Scientist: This site on an AfsR/SARP family transcriptional regulator from Streptomyces mixes exposed leucines with acidic and basic side chains, across both helices and loops. How does a 66-residue minibinder cover the greasy parts while accommodating the charges?

The target is: AITSTPGGYRLAATEDDVDLYVFERLVHEGTAALTADDAAHAARVLTEALALWRGPALADLPDRTAATRADALHLEATRARIDADLRLGRAHTVVPRLTELTTAHPYDEPLHALLIRALRDTGRSADALAAYETARRALSEGLGTDPGPQLRALHAELLTEPPEPTPPSQPTESRPAEDRNTDNARP

The starting binder is: SYSDEEIRAFINGVEEIIKSIKSKNKVKRLLKLLRLLEKAMKAKDEKKEDQAIFNIFSLLAQVRNQ

The two are predicted to dock like this:
Amino acid sequence: AITSTPGGYRLAATEDDVDLYVFERLVHEGTAALTADDAAHAARVLTEALALWRGPALADLPDRTAATRADALHLEATRARIDADLRLGRAHTVVPRLTELTTAHPYDEPLHALLIRALRDTGRSADALAAYETARRALSEGLGTDPGPQLRALHAELLTEPPEPTPPSQPTESRPAEDRNTDNARP
Amino acid sequence: SYSDEEIRAFINGVEEIIKSIKSKNKVKRLLKLLRLLEKAMKAKDEKKEDQAIFNIFSLLAQVRNQ
Repeated sequence: AITSTPGGYRLAATEDDVDLYVFERLVHEGTAALTADDAAHAARVLTEALALWRGPALADLPDRTAATRADALHLEATRARIDADLRLGRAHTVVPRLTELTTAHPYDEPLHALLIRALRDTGRSADALAAYETARRALSEGLGTDPGPQLRALHAELLTEPPEPTPPSQPTESRPAEDRNTDNARP
Repeated sequence: SYSDEEIRAFINGVEEIIKSIKSKNKVKRLLKLLRLLEKAMKAKDEKKEDQAIFNIFSLLAQVRNQ
């Protein structure tokens, strides 16, 4: 929380009276590292940033608007940390958390994009398409808007990939007893 | 909960920020969220007020990187 002191404001109930400034700096460093495609650095600094966050301490901010802004910044840090995990090849570990986050924040297009990427990266392309439709519907019903460029680009990528083959439908081995006596005419 | 004066001041501040935002999609989303906030104020629905304010701050954080 922020308390009024002769020297200014600081987070109440913490041992570090600059925790909010340090948190904001680390978040900005982490997002800059993602922009520079340095996911390992981003993961390190965002882990440090999130470790400063203890929930109730920021709930003591002196006005409600400042507390709400701090919570939104915490979500930004959470998104960036997950993005770093995706870039480091850890997609399967983040899907449950992203499912919770997109449910809690149905208008957050970057969260939906992260979930779609995670599902794609784990080979769950049908689920990724369903997640896009869920996001599109939430934006349309809640805000009257269409998905933005990031979500549309992901959707287009999913649609231009070939459907995953269904191994049990592979005809080359399905009827050896019938001998088919012709070449494998199935594509 | 937020007083009406606090929410009005917040709305005015967001409207000033919108003038400098380049993304048309984000401006449209911000304007809709402001309408939802005003609707929640009229209904005295504190939960929807909080949700709208949170979503506005979250979207403004995304704009910071434009």

Colleague: Each round tests mutations on the running best. Every structure and binding effect we discuss is computed, not measured.

Scientist: Would R29→Q, in the binder's second helix, make binding worse or better?

Colleague: Far better, by prediction, so it carries forward. The arginine forms a salt bridge with target E109 and a hydrogen bond to Y107's backbone. Glutamine instead hydrogen-bonds to E109 and T145, still resting against L143 and T145. A shorter, neutral amide may suit this partly greasy spot.

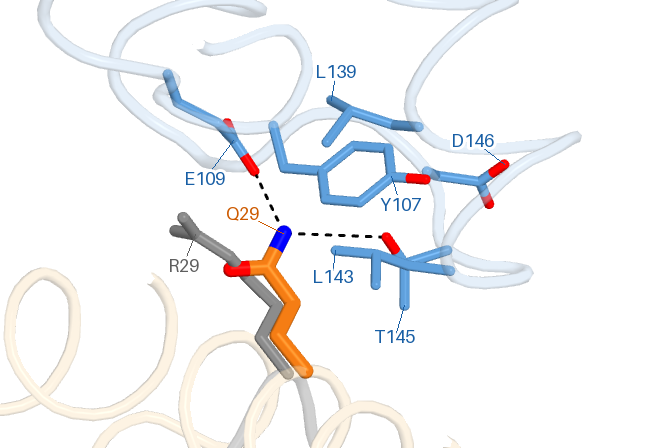
Binder R29→Q near target Y107, E109, L143 and T145, with the old side chain gray, the new one orange and target residues blue. Throughout, dashed lines are the polar contacts of just the one model drawn; some don't hold up in repeat predictions, and the text doesn't count them.

Scientist: How would you describe the impact of Q29→R with F57→Y, in the third helix?

Colleague: Strongly negative, most likely. The variant has no reliable placement on the target. It gives up the glutamine and adds a hydroxyl to a ring lying against target T65, T68 and R69. Since the starting design docks with R29, the tyrosine is suspect too.

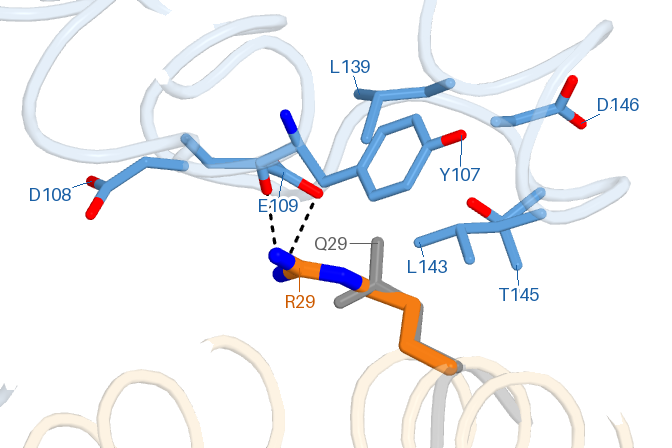
Q29→R near target Y107, E109, L143 and T145.

Scientist: Is binding enhanced by N25→R with V63→I?

Colleague: Yes, greatly enhanced in the prediction, and both are kept. In the second helix, N25 only grazes the target. Arginine forms a salt bridge with target E109, hydrogen-bonds to D146's backbone and lies along T145, P147 and G148. That plausibly explains the gain, though the mutations come together. Neither residue at binder position 63 makes lasting contact.

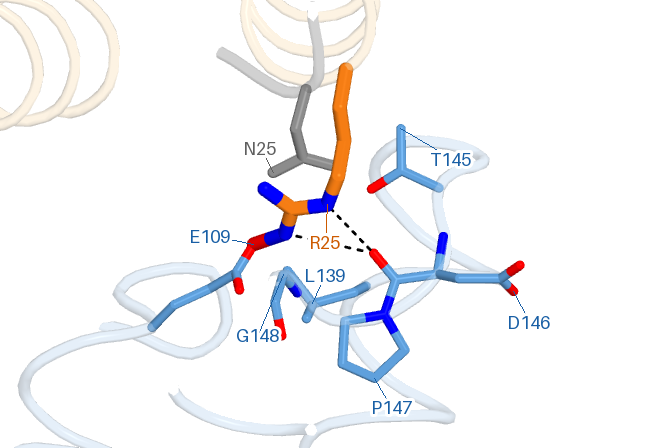
N25→R near target E109, T145, D146, P147 and G148.

Scientist: How does the R25→L variant bind compared with the running best?

Colleague: It is predicted to bind more weakly, so R25 stays. Leucine retains only the contact with target T145, losing the salt bridge and backbone hydrogen bond. Arginine's reach and charged tip both seem useful.

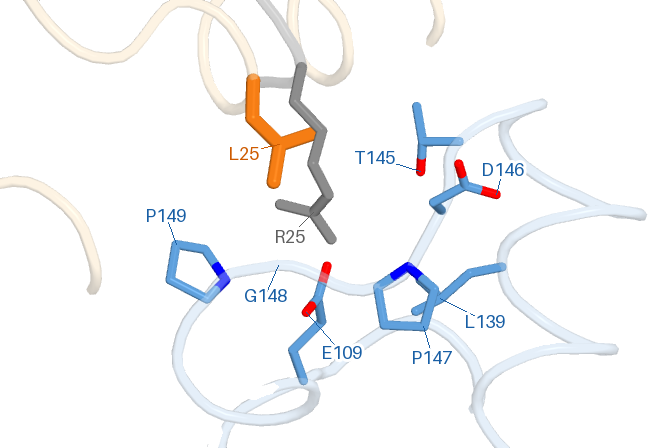
R25→L near target E109, T145, D146 and P147.

Scientist: Is F10→S with Q29→Y likely to hurt the interaction?

Colleague: Yes, it likely hurts badly, and no dependable binding arrangement emerges. Tyrosine may be too bulky for glutamine's place beside target E109 and T145. F10, in the first helix, has no regular target contact, but losing it could loosen the binder's fold. Either could be responsible.

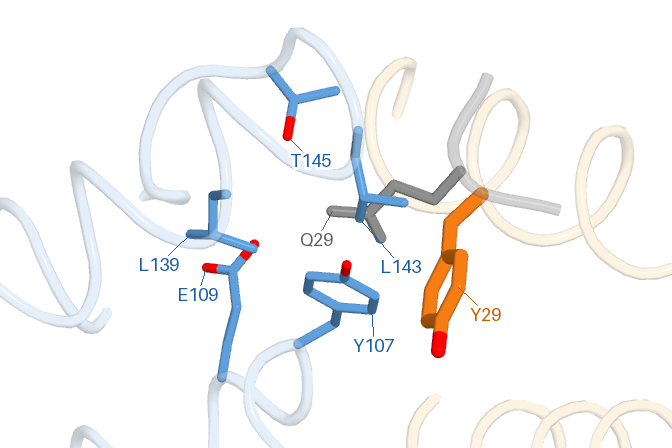
Q29→Y near target E109, L143 and T145.

Scientist: Is Q29→E favourable or unfavourable?

Colleague: Very unfavourable, by prediction. Glutamate has nearly the same shape and keeps the contacts with target L143 and T145. However, it puts a negative charge beside E109, where glutamine donates a hydrogen bond. Repulsion is the likely cause, and Q29 remains.

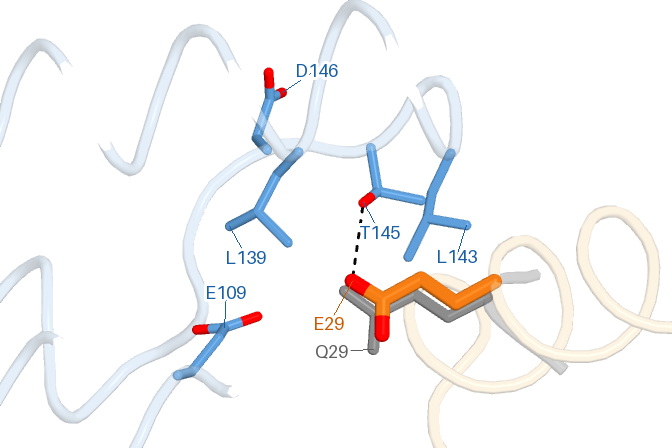
Q29→E near target E109, L143 and T145.

Scientist: Would D50→E with S58→N, both in the third helix, be worse or better?

Colleague: Better, as modelled, and this becomes the running best. S58 merely brushes the target, whereas asparagine hydrogen-bonds to target R79 and D108, as suits an amide that both accepts and donates. E50 preserves the salt bridge with target R64 but approaches D71, a like charge, and binder E6 now nears target D63. The asparagine looks the likelier help, though this round cannot separate them.

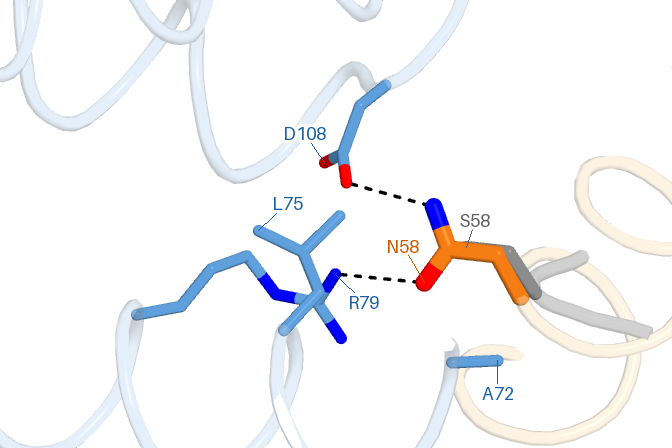
S58→N near target A72, L75, R79 and D108.

Scientist: What impact do F57→K and the binder's R64→Y have together?

Colleague: A very negative one, most likely. Lysine hardly reaches target T68, where the ring covered T65, T68 and R69. Tyrosine loses the salt bridge with target E76, and binder I53 also slips off T68. Lost packing and lost charge pairing may both contribute.

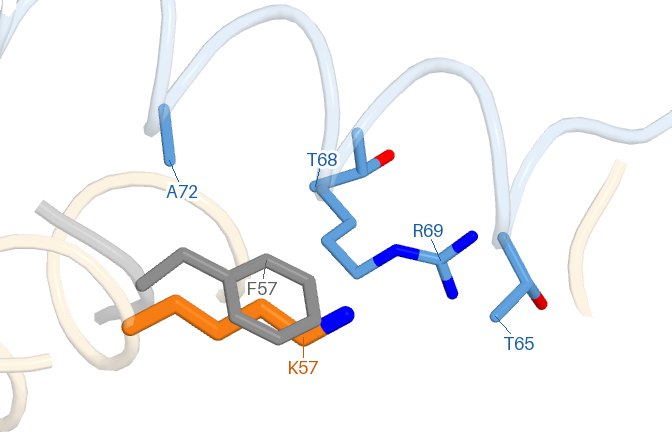
F57→K near target T65, T68 and R69.

Scientist: Does Y2→F, in the binder's opening loop, enhance binding?

Colleague: No, predicted binding is essentially unaltered, so Y2 stays. Phenylalanine still touches target R64 but loses the T65 contact and the hydrogen bond to T68. The hydroxyl appears dispensable.

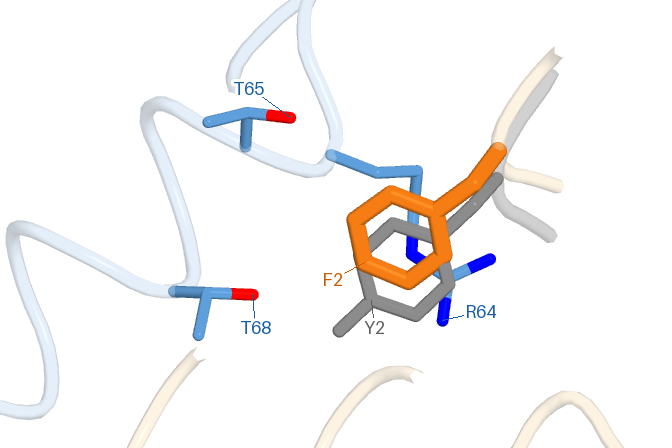
Y2→F near target R64, T65 and T68.

Scientist: How does a variant with N12→A and K39→E compare?

Colleague: It is expected to bind about as the running best does, and neither is adopted. These positions, in the first and second helices, make no sustained target contact before or after, which may be why even a charge reversal passes unnoticed.

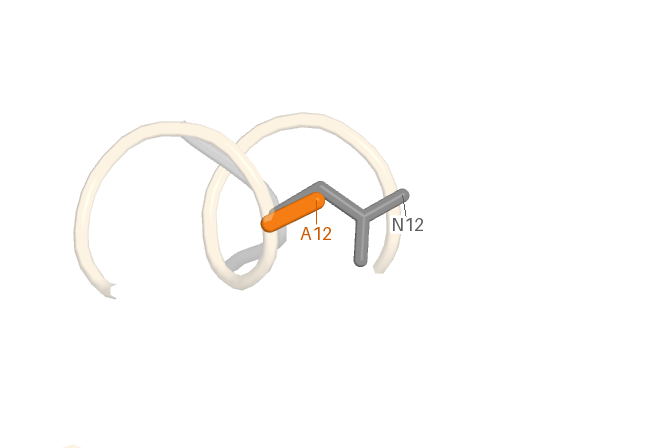
N12→A, with no target residue close enough to draw.

Scientist: Would Q29→T with F57→N hurt the interaction?

Colleague: Yes, probably severely, and the prediction settles on no trustworthy pose. Threonine may be too short to link target E109 and T145, while asparagine lacks the broad face that covers T65, T68 and R69. The blame cannot be divided.

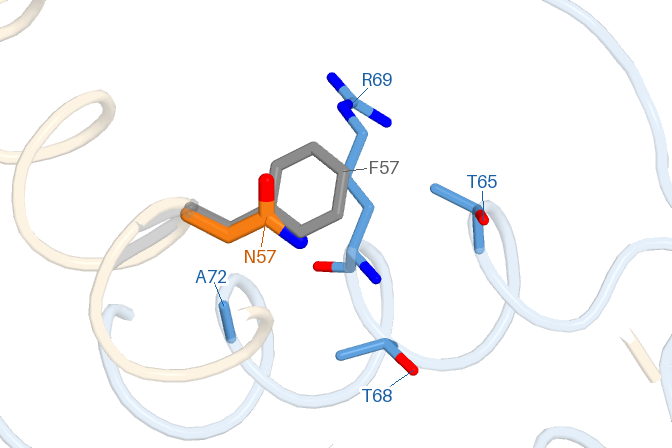
F57→N near target T65, T68 and R69, with the variant laid onto the earlier design's pose.

Scientist: Is Y2→S favourable or unfavourable in this round?

Colleague: Neither; it looks neutral in the prediction and isn't kept. Serine gives up the tyrosine's contacts with target R64, T65 and T68. Meanwhile binder S3 hydrogen-bonds to target R64 and binder E49 forms a salt bridge with it, perhaps compensating.

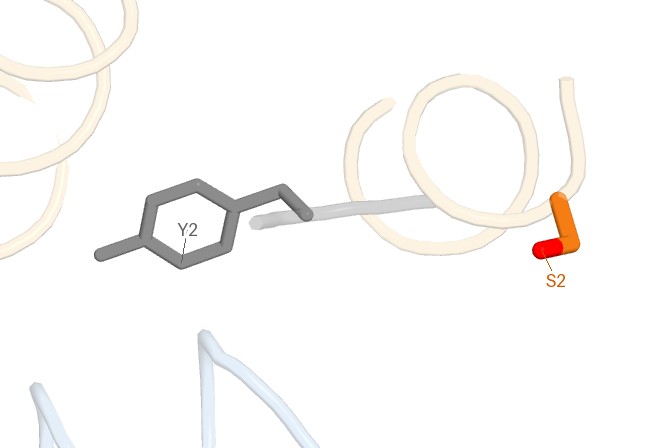
Y2→S, with the old binder laid onto the new pose and no target residue close enough to draw.

Scientist: Would I53→M, in the third helix, make things worse or better?

Colleague: Neither, as computed, so I53 remains. Isoleucine sits against target T68, while methionine only skims T65 and T68. Snug packing here seems to matter little.

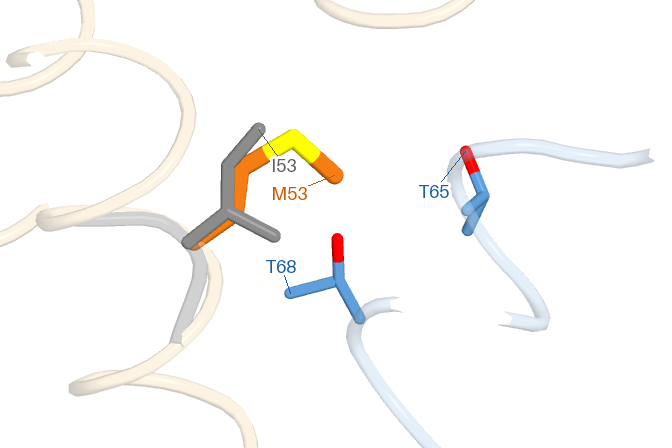
I53→M near target T65 and T68.

Scientist: How would you describe the impact of N58→Y?

Colleague: Sharply negative, most likely, so N58 stays. Tyrosine gains packing against target A72, L75 and D108 and still hydrogen-bonds to R79. But the hydrogen bond to D108 goes, as does the salt bridge from binder R64 to target E76. The ring may be too large, disturbing nearby pairings despite touching more surface.

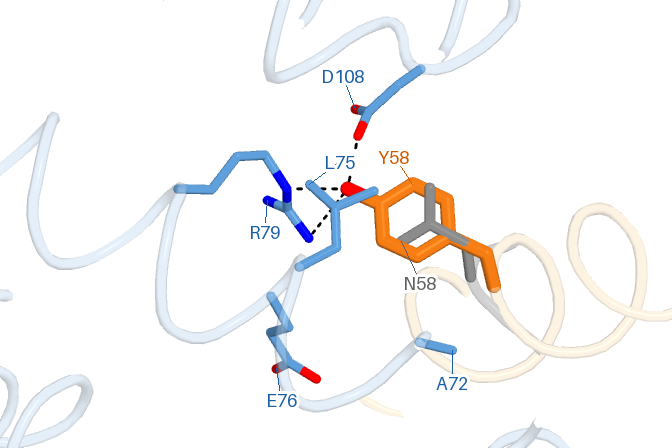
N58→Y near target A72, L75, E76, R79 and D108.

Scientist: Is binding enhanced by K42→A, in the second helix?

Colleague: No, it is essentially unaltered in the model, and K42 is retained. Neither side chain consistently meets the target.

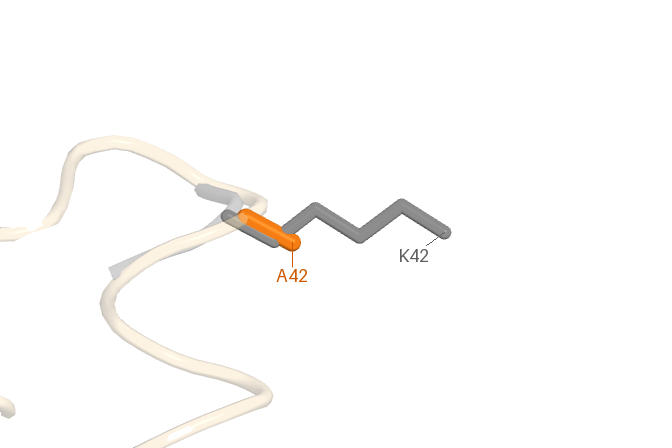
K42→A, with no target residue near enough to show.

Scientist: How does Y2→I with N12→A bind relative to the running best?

Colleague: About equally, by prediction, so neither carries forward. Isoleucine touches target R64 but loses T65 and T68, and binder position 12 stays clear of the target. Position 2 again appears tolerant.

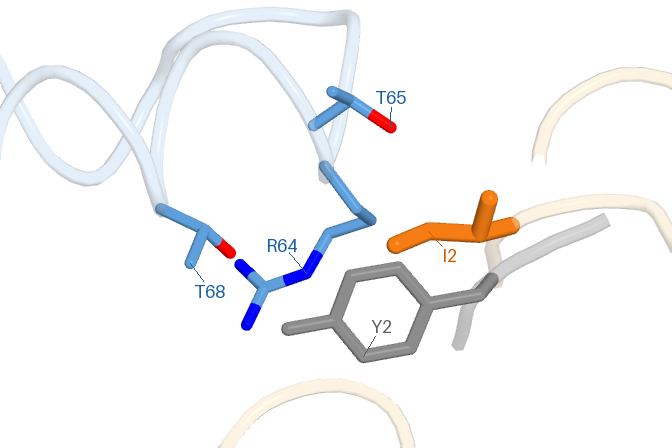
Y2→I near target R64, T65 and T68.

Scientist: Is S20→G, in the first helix, likely to hurt?

Colleague: No, the interaction probably stays the same, and S20 is left in place. Neither residue holds a target contact. Glycine can destabilize helices, but no cost shows here.

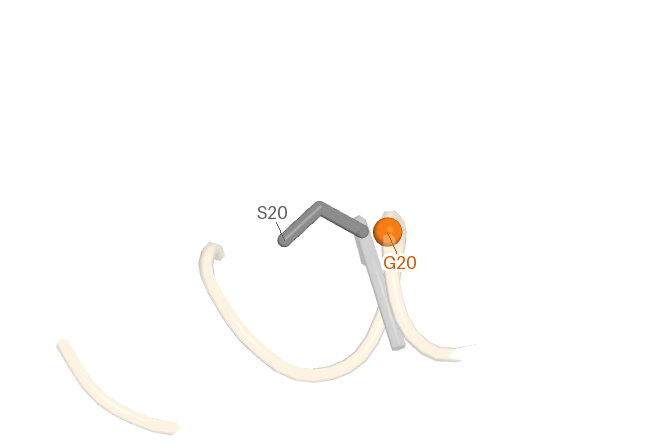
S20→G, with no target residue within drawing range.

Scientist: Which design comes out best overall?

Colleague: The one carrying N25→R, R29→Q, D50→E, S58→N and V63→I. It is predicted to bind far better than the start, with a confidently modelled interface.

Its sequence is: SYSDEEIRAFINGVEEIIKSIKSKRKVKQLLKLLRLLEKAMKAKDEKKEEQAIFNIFNLLAQIRNQ

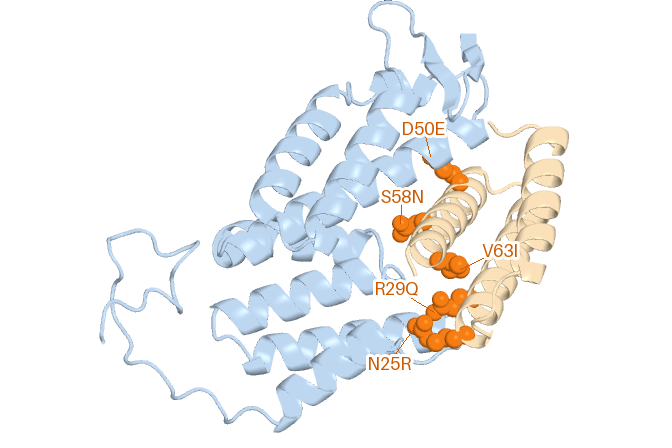
The final complex, with the target pale blue, the binder pale orange and side chains that differ from the start as orange spheres.

Scientist: So what does this target want from a binder?

Colleague: From the second helix, the predictions favor a long, positive side chain at 25, reaching target E109 and the backbone of D146, and a neutral amide at 29, linking E109 and T145. From the third, they favor a compact amide at 58 between target R79 and D108. They also support keeping phenylalanine at 57 against target T65, T68 and R69, although it only changes alongside other mutations.

Binder F54 lies against target A72, L75 and H105, and binder L33 against L143, but neither is tested. Binder E50 pairs with target R64, and binder R64 with target E76, though their separate worth is unknown. Binder positions 2 and 53, along with the noncontacting 12, 20, 39 and 42, tolerate the substitutions tried. The predictions argue against either charge at 29, especially an acid beside target E109, against trading the arginine at 25 for leucine, and against a bulky ring at 58.